Editing a minibinder against thymidylate kinase

The target is thymidylate kinase from Caldicellulosiruptor saccharolyticus.

Target sequence: MKGKFIVFEGNDGSGKSTQILKVEKYLKEKGYKVVTTREPGGTEVGFRIRKLLLDPAYKMDGLTEALLLAADRNEHVKNVLIPALEDGYVVVCDRYILSSIVYQGIVRGVGVENIIKLNSIFEEKIKPDLYIILTLSPEIALQRLKMAGKNDKLDTENFDFHRKVYNGFKEVSKMFKKCVNIEAEGTVEDVFEKVRKVIDDLLKKR

Starting binder, the first template for edits: MSRREVERKKRWVVELIDDALANGDALPSIQLLFRQKNPDSFLRNAADLGFFDDVAARGWRIEIRYNEDTGTYSALLVRR

In silico complex, binder last:
């Protein structure tokens, strides 16, 4: 019995992690075996790679970032994703290849085709059954953080980066199969109802 | 699984949880043990090392699942 591989993508501040938690609860209540995971950092080795990638003390070019993410992905595919899918789990993964395409391919300028080529060895082993791409305009996302007393700094460069990421996810949602873009405006429950419907439709086709 | 391996997993898991809390990161469930015919050495060593207690103190638990189709056990770190 093969599992289902569901990936959540989207810009920071879109509520991705909140939705993943609600989906996990929902699917477990419906009797599914569920594994939630993330990239980077879904394995022990991947956690060390994540710490390196996120450490502001280190600046690295976009290709170096992409290679480290591919190394993380290799550990994750081998040790988490394939085993869970082979055992019939619904796997819910926070970020996968589309994040590398957006952040490194588009925003960092490494090139979409180069990131696809770099990651092609994973596509031969497993493919997501569904990408759920949660997007929230950077203006709204930053307003929500400001209202919560977080991230009071907004300058042109930080905003430009967030806008590029948002636009990148909107672009890839149109370029790749099995993508559903959900605008994350509205309440957590409003967004969850849209997410739930998409997941229910996927799981009916088993 | 040897005591040394379980101790390494415990250190990693505690660091993972503490790091997520410090940075405001959401942490999904994490797989600790997969497709084991006999989980007993993991369970004994985890208990002896205080692994269950340390994750519980942090709002997490280790859930043991049995797969009847394969006759194997998995262990997952899940939120309480």

All structures and binding effects here are computed predictions, untested by experiment.

Should I expect R8N + E15D to boost binding? No, expect a steep decline. In the template's first helix, Arg8 grazes target Glu44, while Glu15 rests on target Phe47 and forms a salt bridge with target Arg48. The edited binder cannot be placed reliably. A shorter aspartate may fall short of those partners, though neither edit is tested alone.

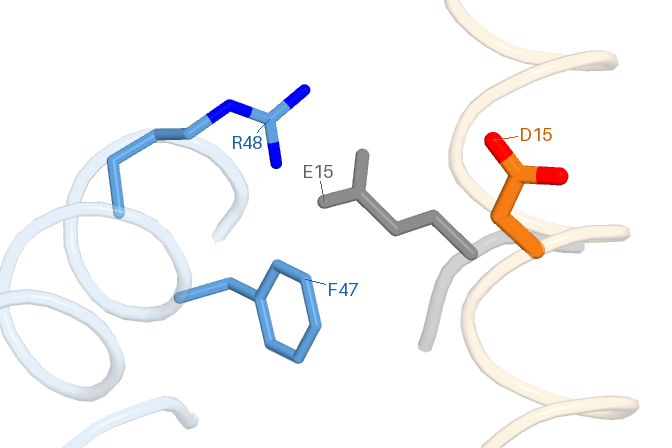
E15D, with the old side chain in gray, the new one in orange, and target Phe47 and Arg48 in blue. Dashes in these pictures mark polar contacts in a single prediction; the discussion ignores those that don't recur across predictions.

Does S29D + Q31P compromise binding? No, predicted binding is intact, but only an improvement replaces the template. Binder loop residue Ser29 hydrogen-bonds to target Glu24 and Thr36; aspartate still bonds to Thr36 but brings a like charge near Glu24. Binder Pro31 gains packing against target Val80, which may compensate.

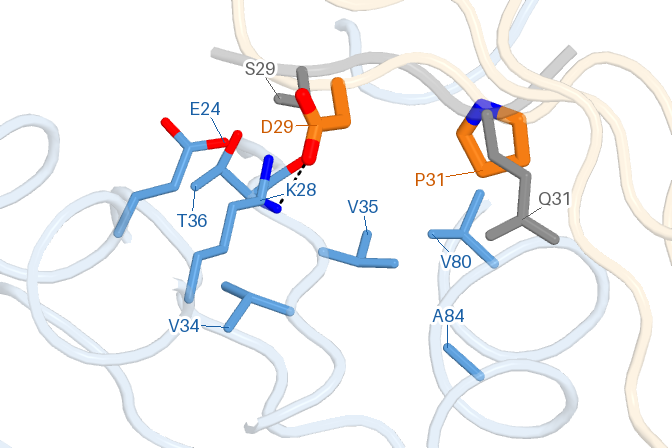
S29D + Q31P near target Glu24, Thr36 and Val80.

True or false: R8L + L16F + S29N makes a weaker binder? False; modelled binding barely changes, although the binder shifts position. Its Leu8 still skims target Glu44, and its Phe16 meets target Phe47 as leucine did. Binder Asn29 exchanges serine's hydrogen bonds for packing against target Leu21 and Glu24, apparently an even trade.

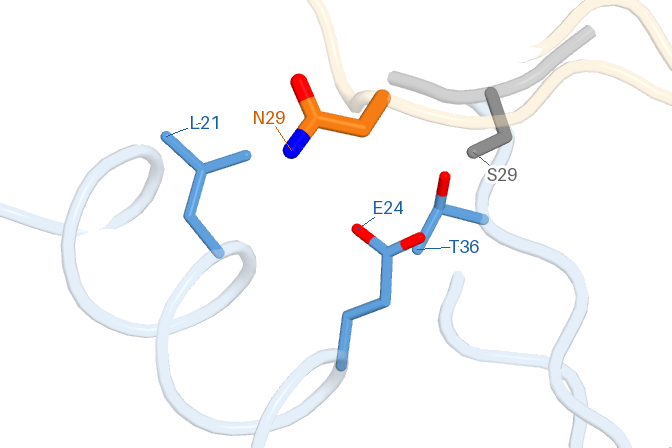
S29N beside target Leu21, Glu24 and Thr36.

Is W12F + L16Y + F34R predicted to improve on the template? No, it is roughly equal. On the binder helix, Phe12 covers target Thr43, Glu44 and Phe47 as tryptophan did, suggesting that a smaller ring suffices. Binder Tyr16 stays against target Phe47, while Arg34, on the binder's first strand, keeps target Pro83 but loses Ala84.

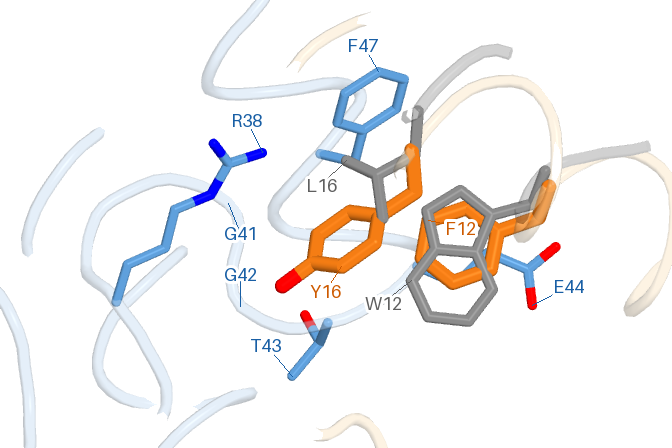
W12F + L16Y near target Thr43, Glu44 and Phe47.

Should I expect W12F + F34K to boost binding? No, expect little change. Binder Phe12 again preserves the helix packing. Binder Lys34 gives up phenylalanine's contacts with target Pro83 and Ala84 and only brushes Asn79, so that phenylalanine seems dispensable.

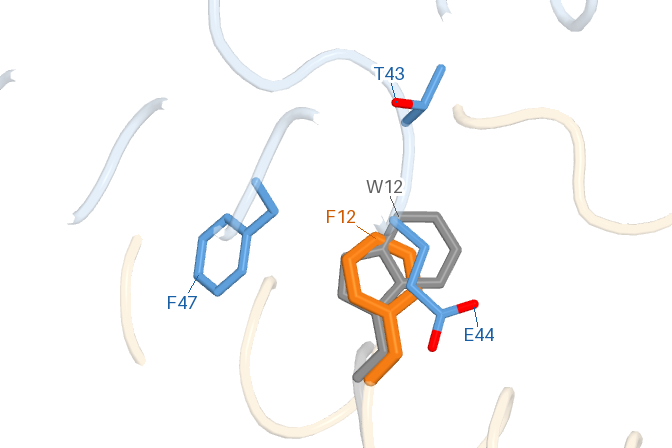
W12F beside target Thr43, Glu44 and Phe47.

Does W12F + S29L + F34M compromise binding? Yes, predicted binding suffers badly, and no dependable complex emerges. Earlier designs tolerate Phe12 and substitutions at binder position 34, so suspicion falls on S29L. Leucine lacks the polar group that serine, aspartate and asparagine offer near target Glu24 and Thr36, though the combination could also be responsible.

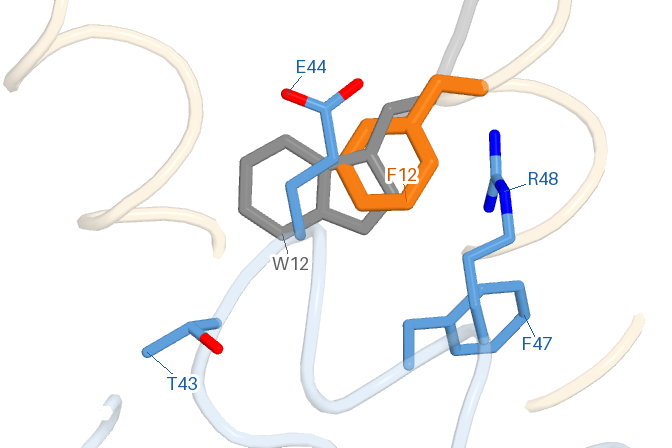
W12F with target Thr43, Glu44, Phe47 and Arg48.

True or false: L16F + P28A makes a weaker binder? False; computed binding holds about level. Binder loop residue Pro28 lies across target Thr36, Thr37 and Arg38, whereas alanine reaches only Thr37. Other contacts may offset this: binder Phe16 adds target Arg38 to its packing, and binder Asp19 gains salt bridges with target Arg38 and Arg50.

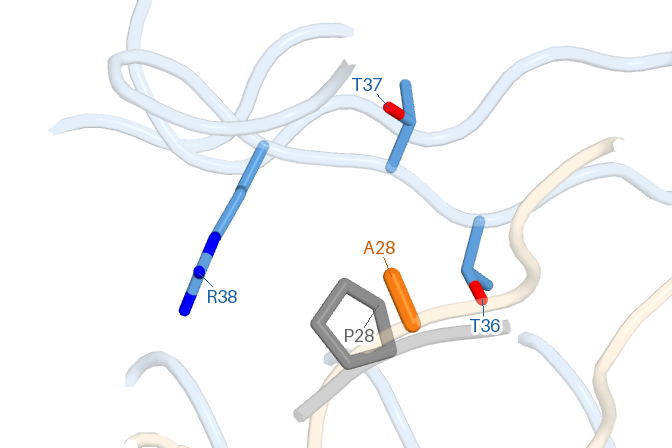
P28A beside target Thr36, Thr37 and Arg38.

Is D25N + L27V + F34L predicted to improve on the template? No, the two are comparable. Neutralizing binder Asp25 removes its salt bridge to target Arg50, and binder Val27 loses leucine's faint touch on target Arg38. Binder Leu34 still meets target Pro83. Neither lost loop contact appears essential here.

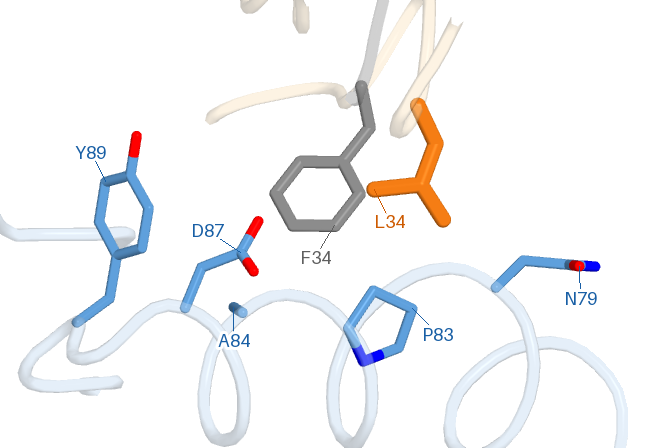
F34L near target Asn79, Pro83 and Ala84.

Should I expect W12R + S29L to boost binding? No, expect a large drop, with no trustworthy bound arrangement. Binder Arg12 replaces the ring against target Phe47 with a flexible, charged chain, and binder Leu29 removes the hydroxyl beside target Glu24 and Thr36. Either could hurt, and this repeat deepens the suspicion of Leu29.

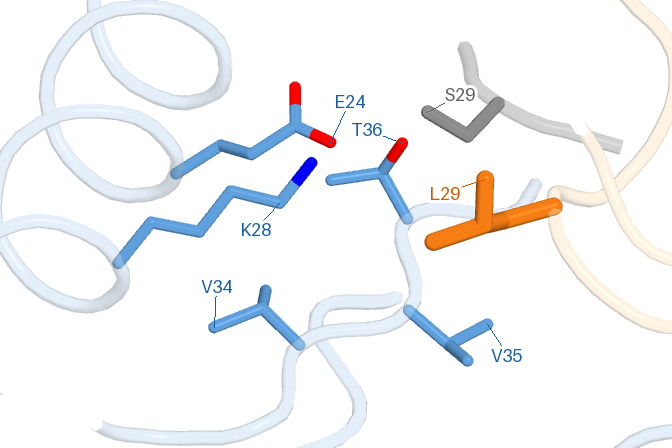
S29L near target Glu24, Lys28 and Thr36.

Does W12Q + R35Y compromise binding? Yes, binding is predicted to weaken, and the binder's placement becomes uncertain. Glutamine removes the aromatic face at binder position 12. On the binder's first strand, tyrosine cannot reproduce the salt bridges from Arg35 to target Glu86 and Asp87. Both losses are plausible causes.

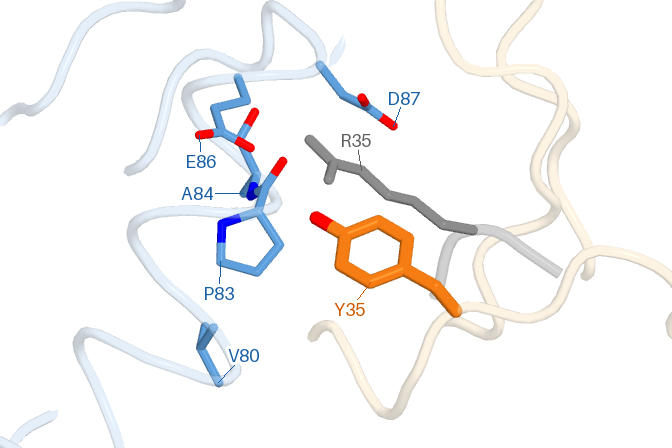
R35Y, laid onto the earlier design's pose, near target Pro83, Glu86 and Asp87.

True or false: W12Y + E15L + R65W makes a weaker binder? False, it is predicted to bind far more strongly and becomes the template. Binder Tyr12 keeps the aromatic packing and adds a hydrogen bond to the backbone of target Thr43. Binder Leu15 forfeits the bridge to target Arg48, while Trp65, on the binder's second strand, removes a positive charge near target Lys28. The binder also shifts, so that its Ile30 packs against target Glu24 and Lys28 and pairs backbones with Thr36. This design alone cannot apportion the credit.

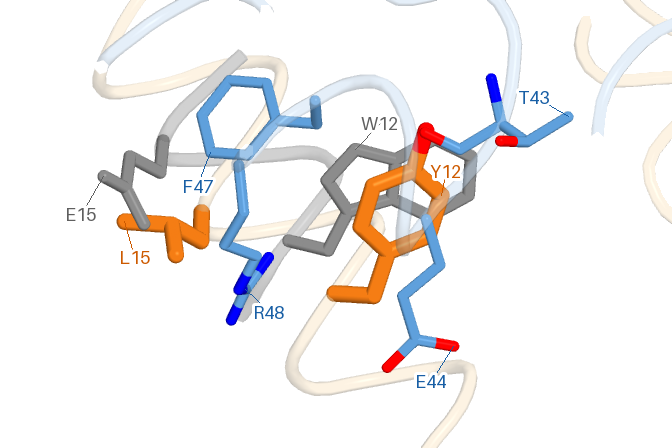
W12Y + E15L beside target Thr43, Glu44, Phe47 and Arg48.

Is L15E + W65R predicted to improve on the template? Yes, it is an improvement and is carried forward. Binder Glu15 regains its packing against target Phe47 and its bridge to Arg48, and binder Lys9 now pairs with target Glu44. Binder Arg65, like the tryptophan, has only glancing contacts, making glutamate the likelier contributor. Both edits restore starting residues, which isolates W12Y as the source of the gain over the start.

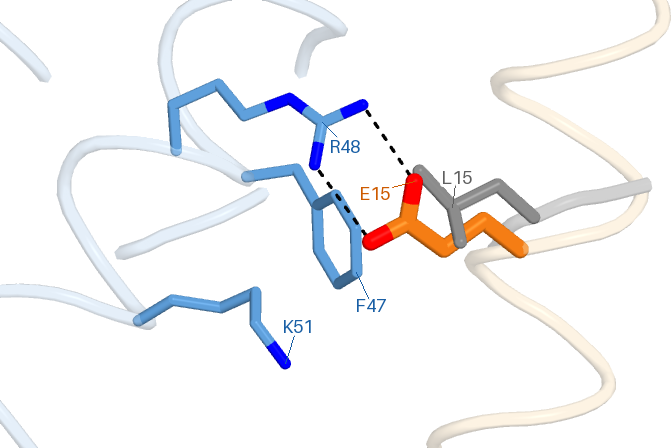
L15E beside target Phe47, Arg48 and Lys51.

Should I expect Y12V + L32F to boost binding? No, expect a sharp decline. Binder Val12 keeps target Glu44 but loses Thr43 and Phe47. On the binder's first strand, Leu32 nestles against target Val80 and Ala84, whereas phenylalanine finds no lasting contact as the binder shifts. One side chain may be too small and the other too bulky.

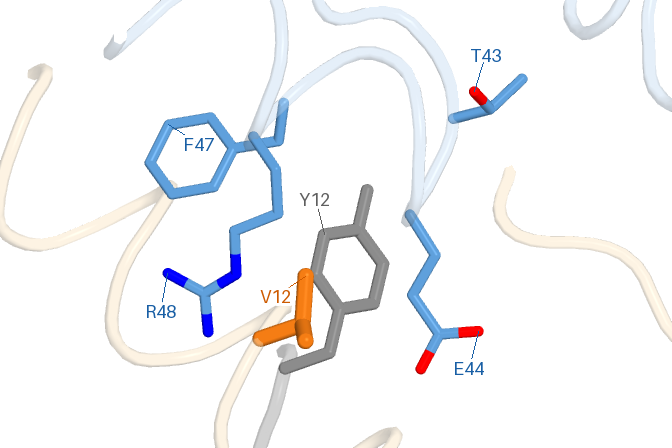
Y12V near target Thr43, Glu44 and Phe47.

Does R8K + N67G compromise binding? No, modelled binding is about the same. Binder Lys8 loses the salt bridge that arginine makes with target Glu44 in this template, and binder Gly67 loses asparagine's hydrogen bond to target Asp87. Both acids have other binder partners, which may cushion the losses.

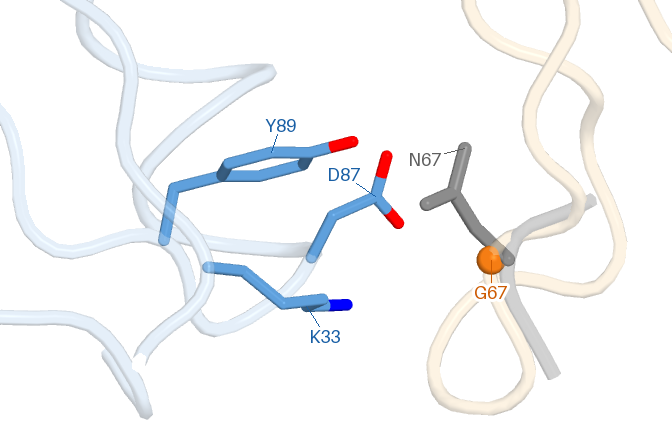
N67G near target Lys33, Asp87 and Tyr89.

True or false: E15L + N67H + T70M makes a weaker binder? True, it is predicted to be much weaker. Binder Leu15 still touches target Phe47 but cannot bridge to Arg48, while binder His67 and Met70 both lose hydrogen bonds to target Asp87. Leu15 appears in an earlier improved design and Asn67 seems expendable, so the damage may be cumulative or may center on binder Thr70.

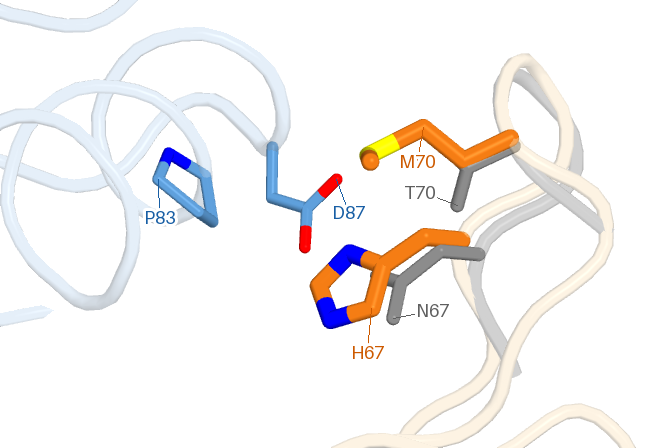
N67H + T70M near target Pro83 and Asp87, with the old binder laid onto the new pose.

Is Y12F + P28A + I30V predicted to improve on the template? No, it is a long step backward. Binder Phe12 keeps the ring contacts but lacks tyrosine's hydroxyl, and binder Ala28 loses target Thr37 and Arg38. Binder Val30 retains backbone pairing with target Thr36 but sheds isoleucine's packing against Glu24, Lys28, Val34 and Val35. That loss is a likely cause, although Phe12 and Ala28, tolerated in the starting template, may cost more here.

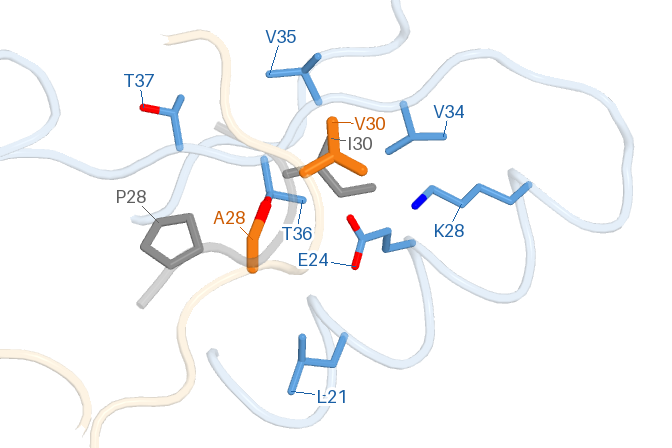
P28A + I30V near target Glu24, Lys28, Val34, Thr36 and Thr37.

Should I expect A26F + L32Q to boost binding? No, expect a heavy loss. Binder Phe26 reaches target Ser17, Ile20 and Leu21, where alanine only grazed Arg38, but binder Asp25 loses its bridge to target Arg50. Binder Gln32 merely skims target Val80 and Ala84, a nonpolar patch that probably suits leucine better than an amide. Either edit could contribute.

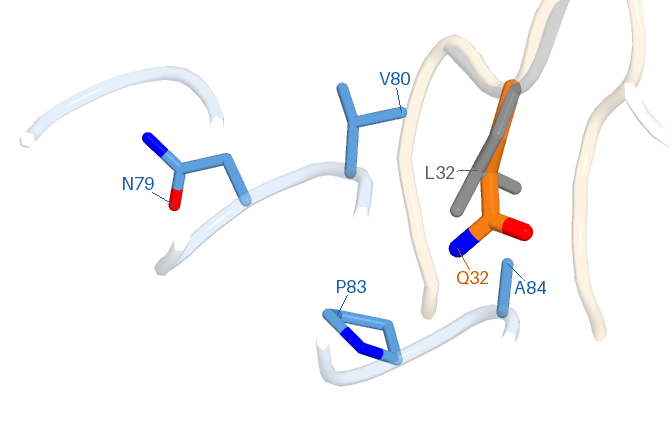
L32Q beside target Asn79, Val80, Pro83 and Ala84.

The best design overall carries only W12Y and is predicted to bind far better than the start: MSRREVERKKRYVVELIDDALANGDALPSIQLLFRQKNPDSFLRNAADLGFFDDVAARGWRIEIRYNEDTGTYSALLVRR

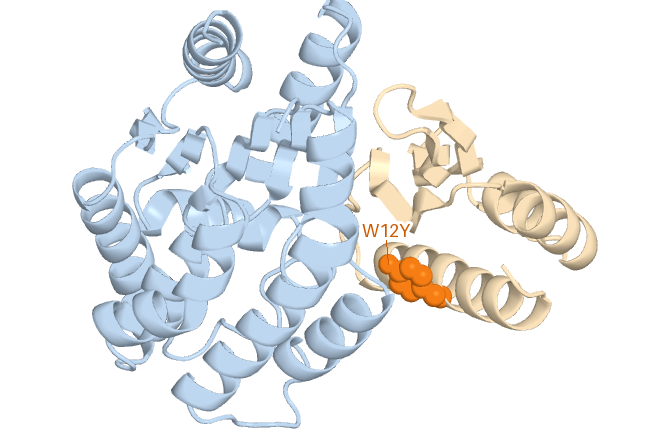
The final complex, with the target in pale blue, the binder in pale orange and the W12Y side chain as orange spheres.

On the binder helix, the predictions favor tyrosine at position 12, against target Thr43, Glu44 and Phe47. Its hydrogen bond to Thr43 is absent from the final model, so its own contacts do not fully explain its advantage. Binder position 15 appears to prefer glutamate, which reaches target Arg48, while position 16 accepts leucine or an aromatic ring.

Along the binder's loop and strands, the models favor a small polar residue at 29, Ile30 packed beside the backbone pairing with target Thr36, and Leu32 against target Val80 and Ala84. Target Glu86 and Asp87 suit the binder's positive Arg35, with nearby hydrogen bonders such as binder Thr70 also engaging Asp87. Binder position 34 looks permissive in the starting template.

The cautions come from combined edits and are less certain. The predictions argue against nonaromatic residues at binder position 12, leucine at 29, a shorter side chain at 30, a bulky or polar one at 32, and stripping several polar contacts from target Arg48 and Asp87 at once.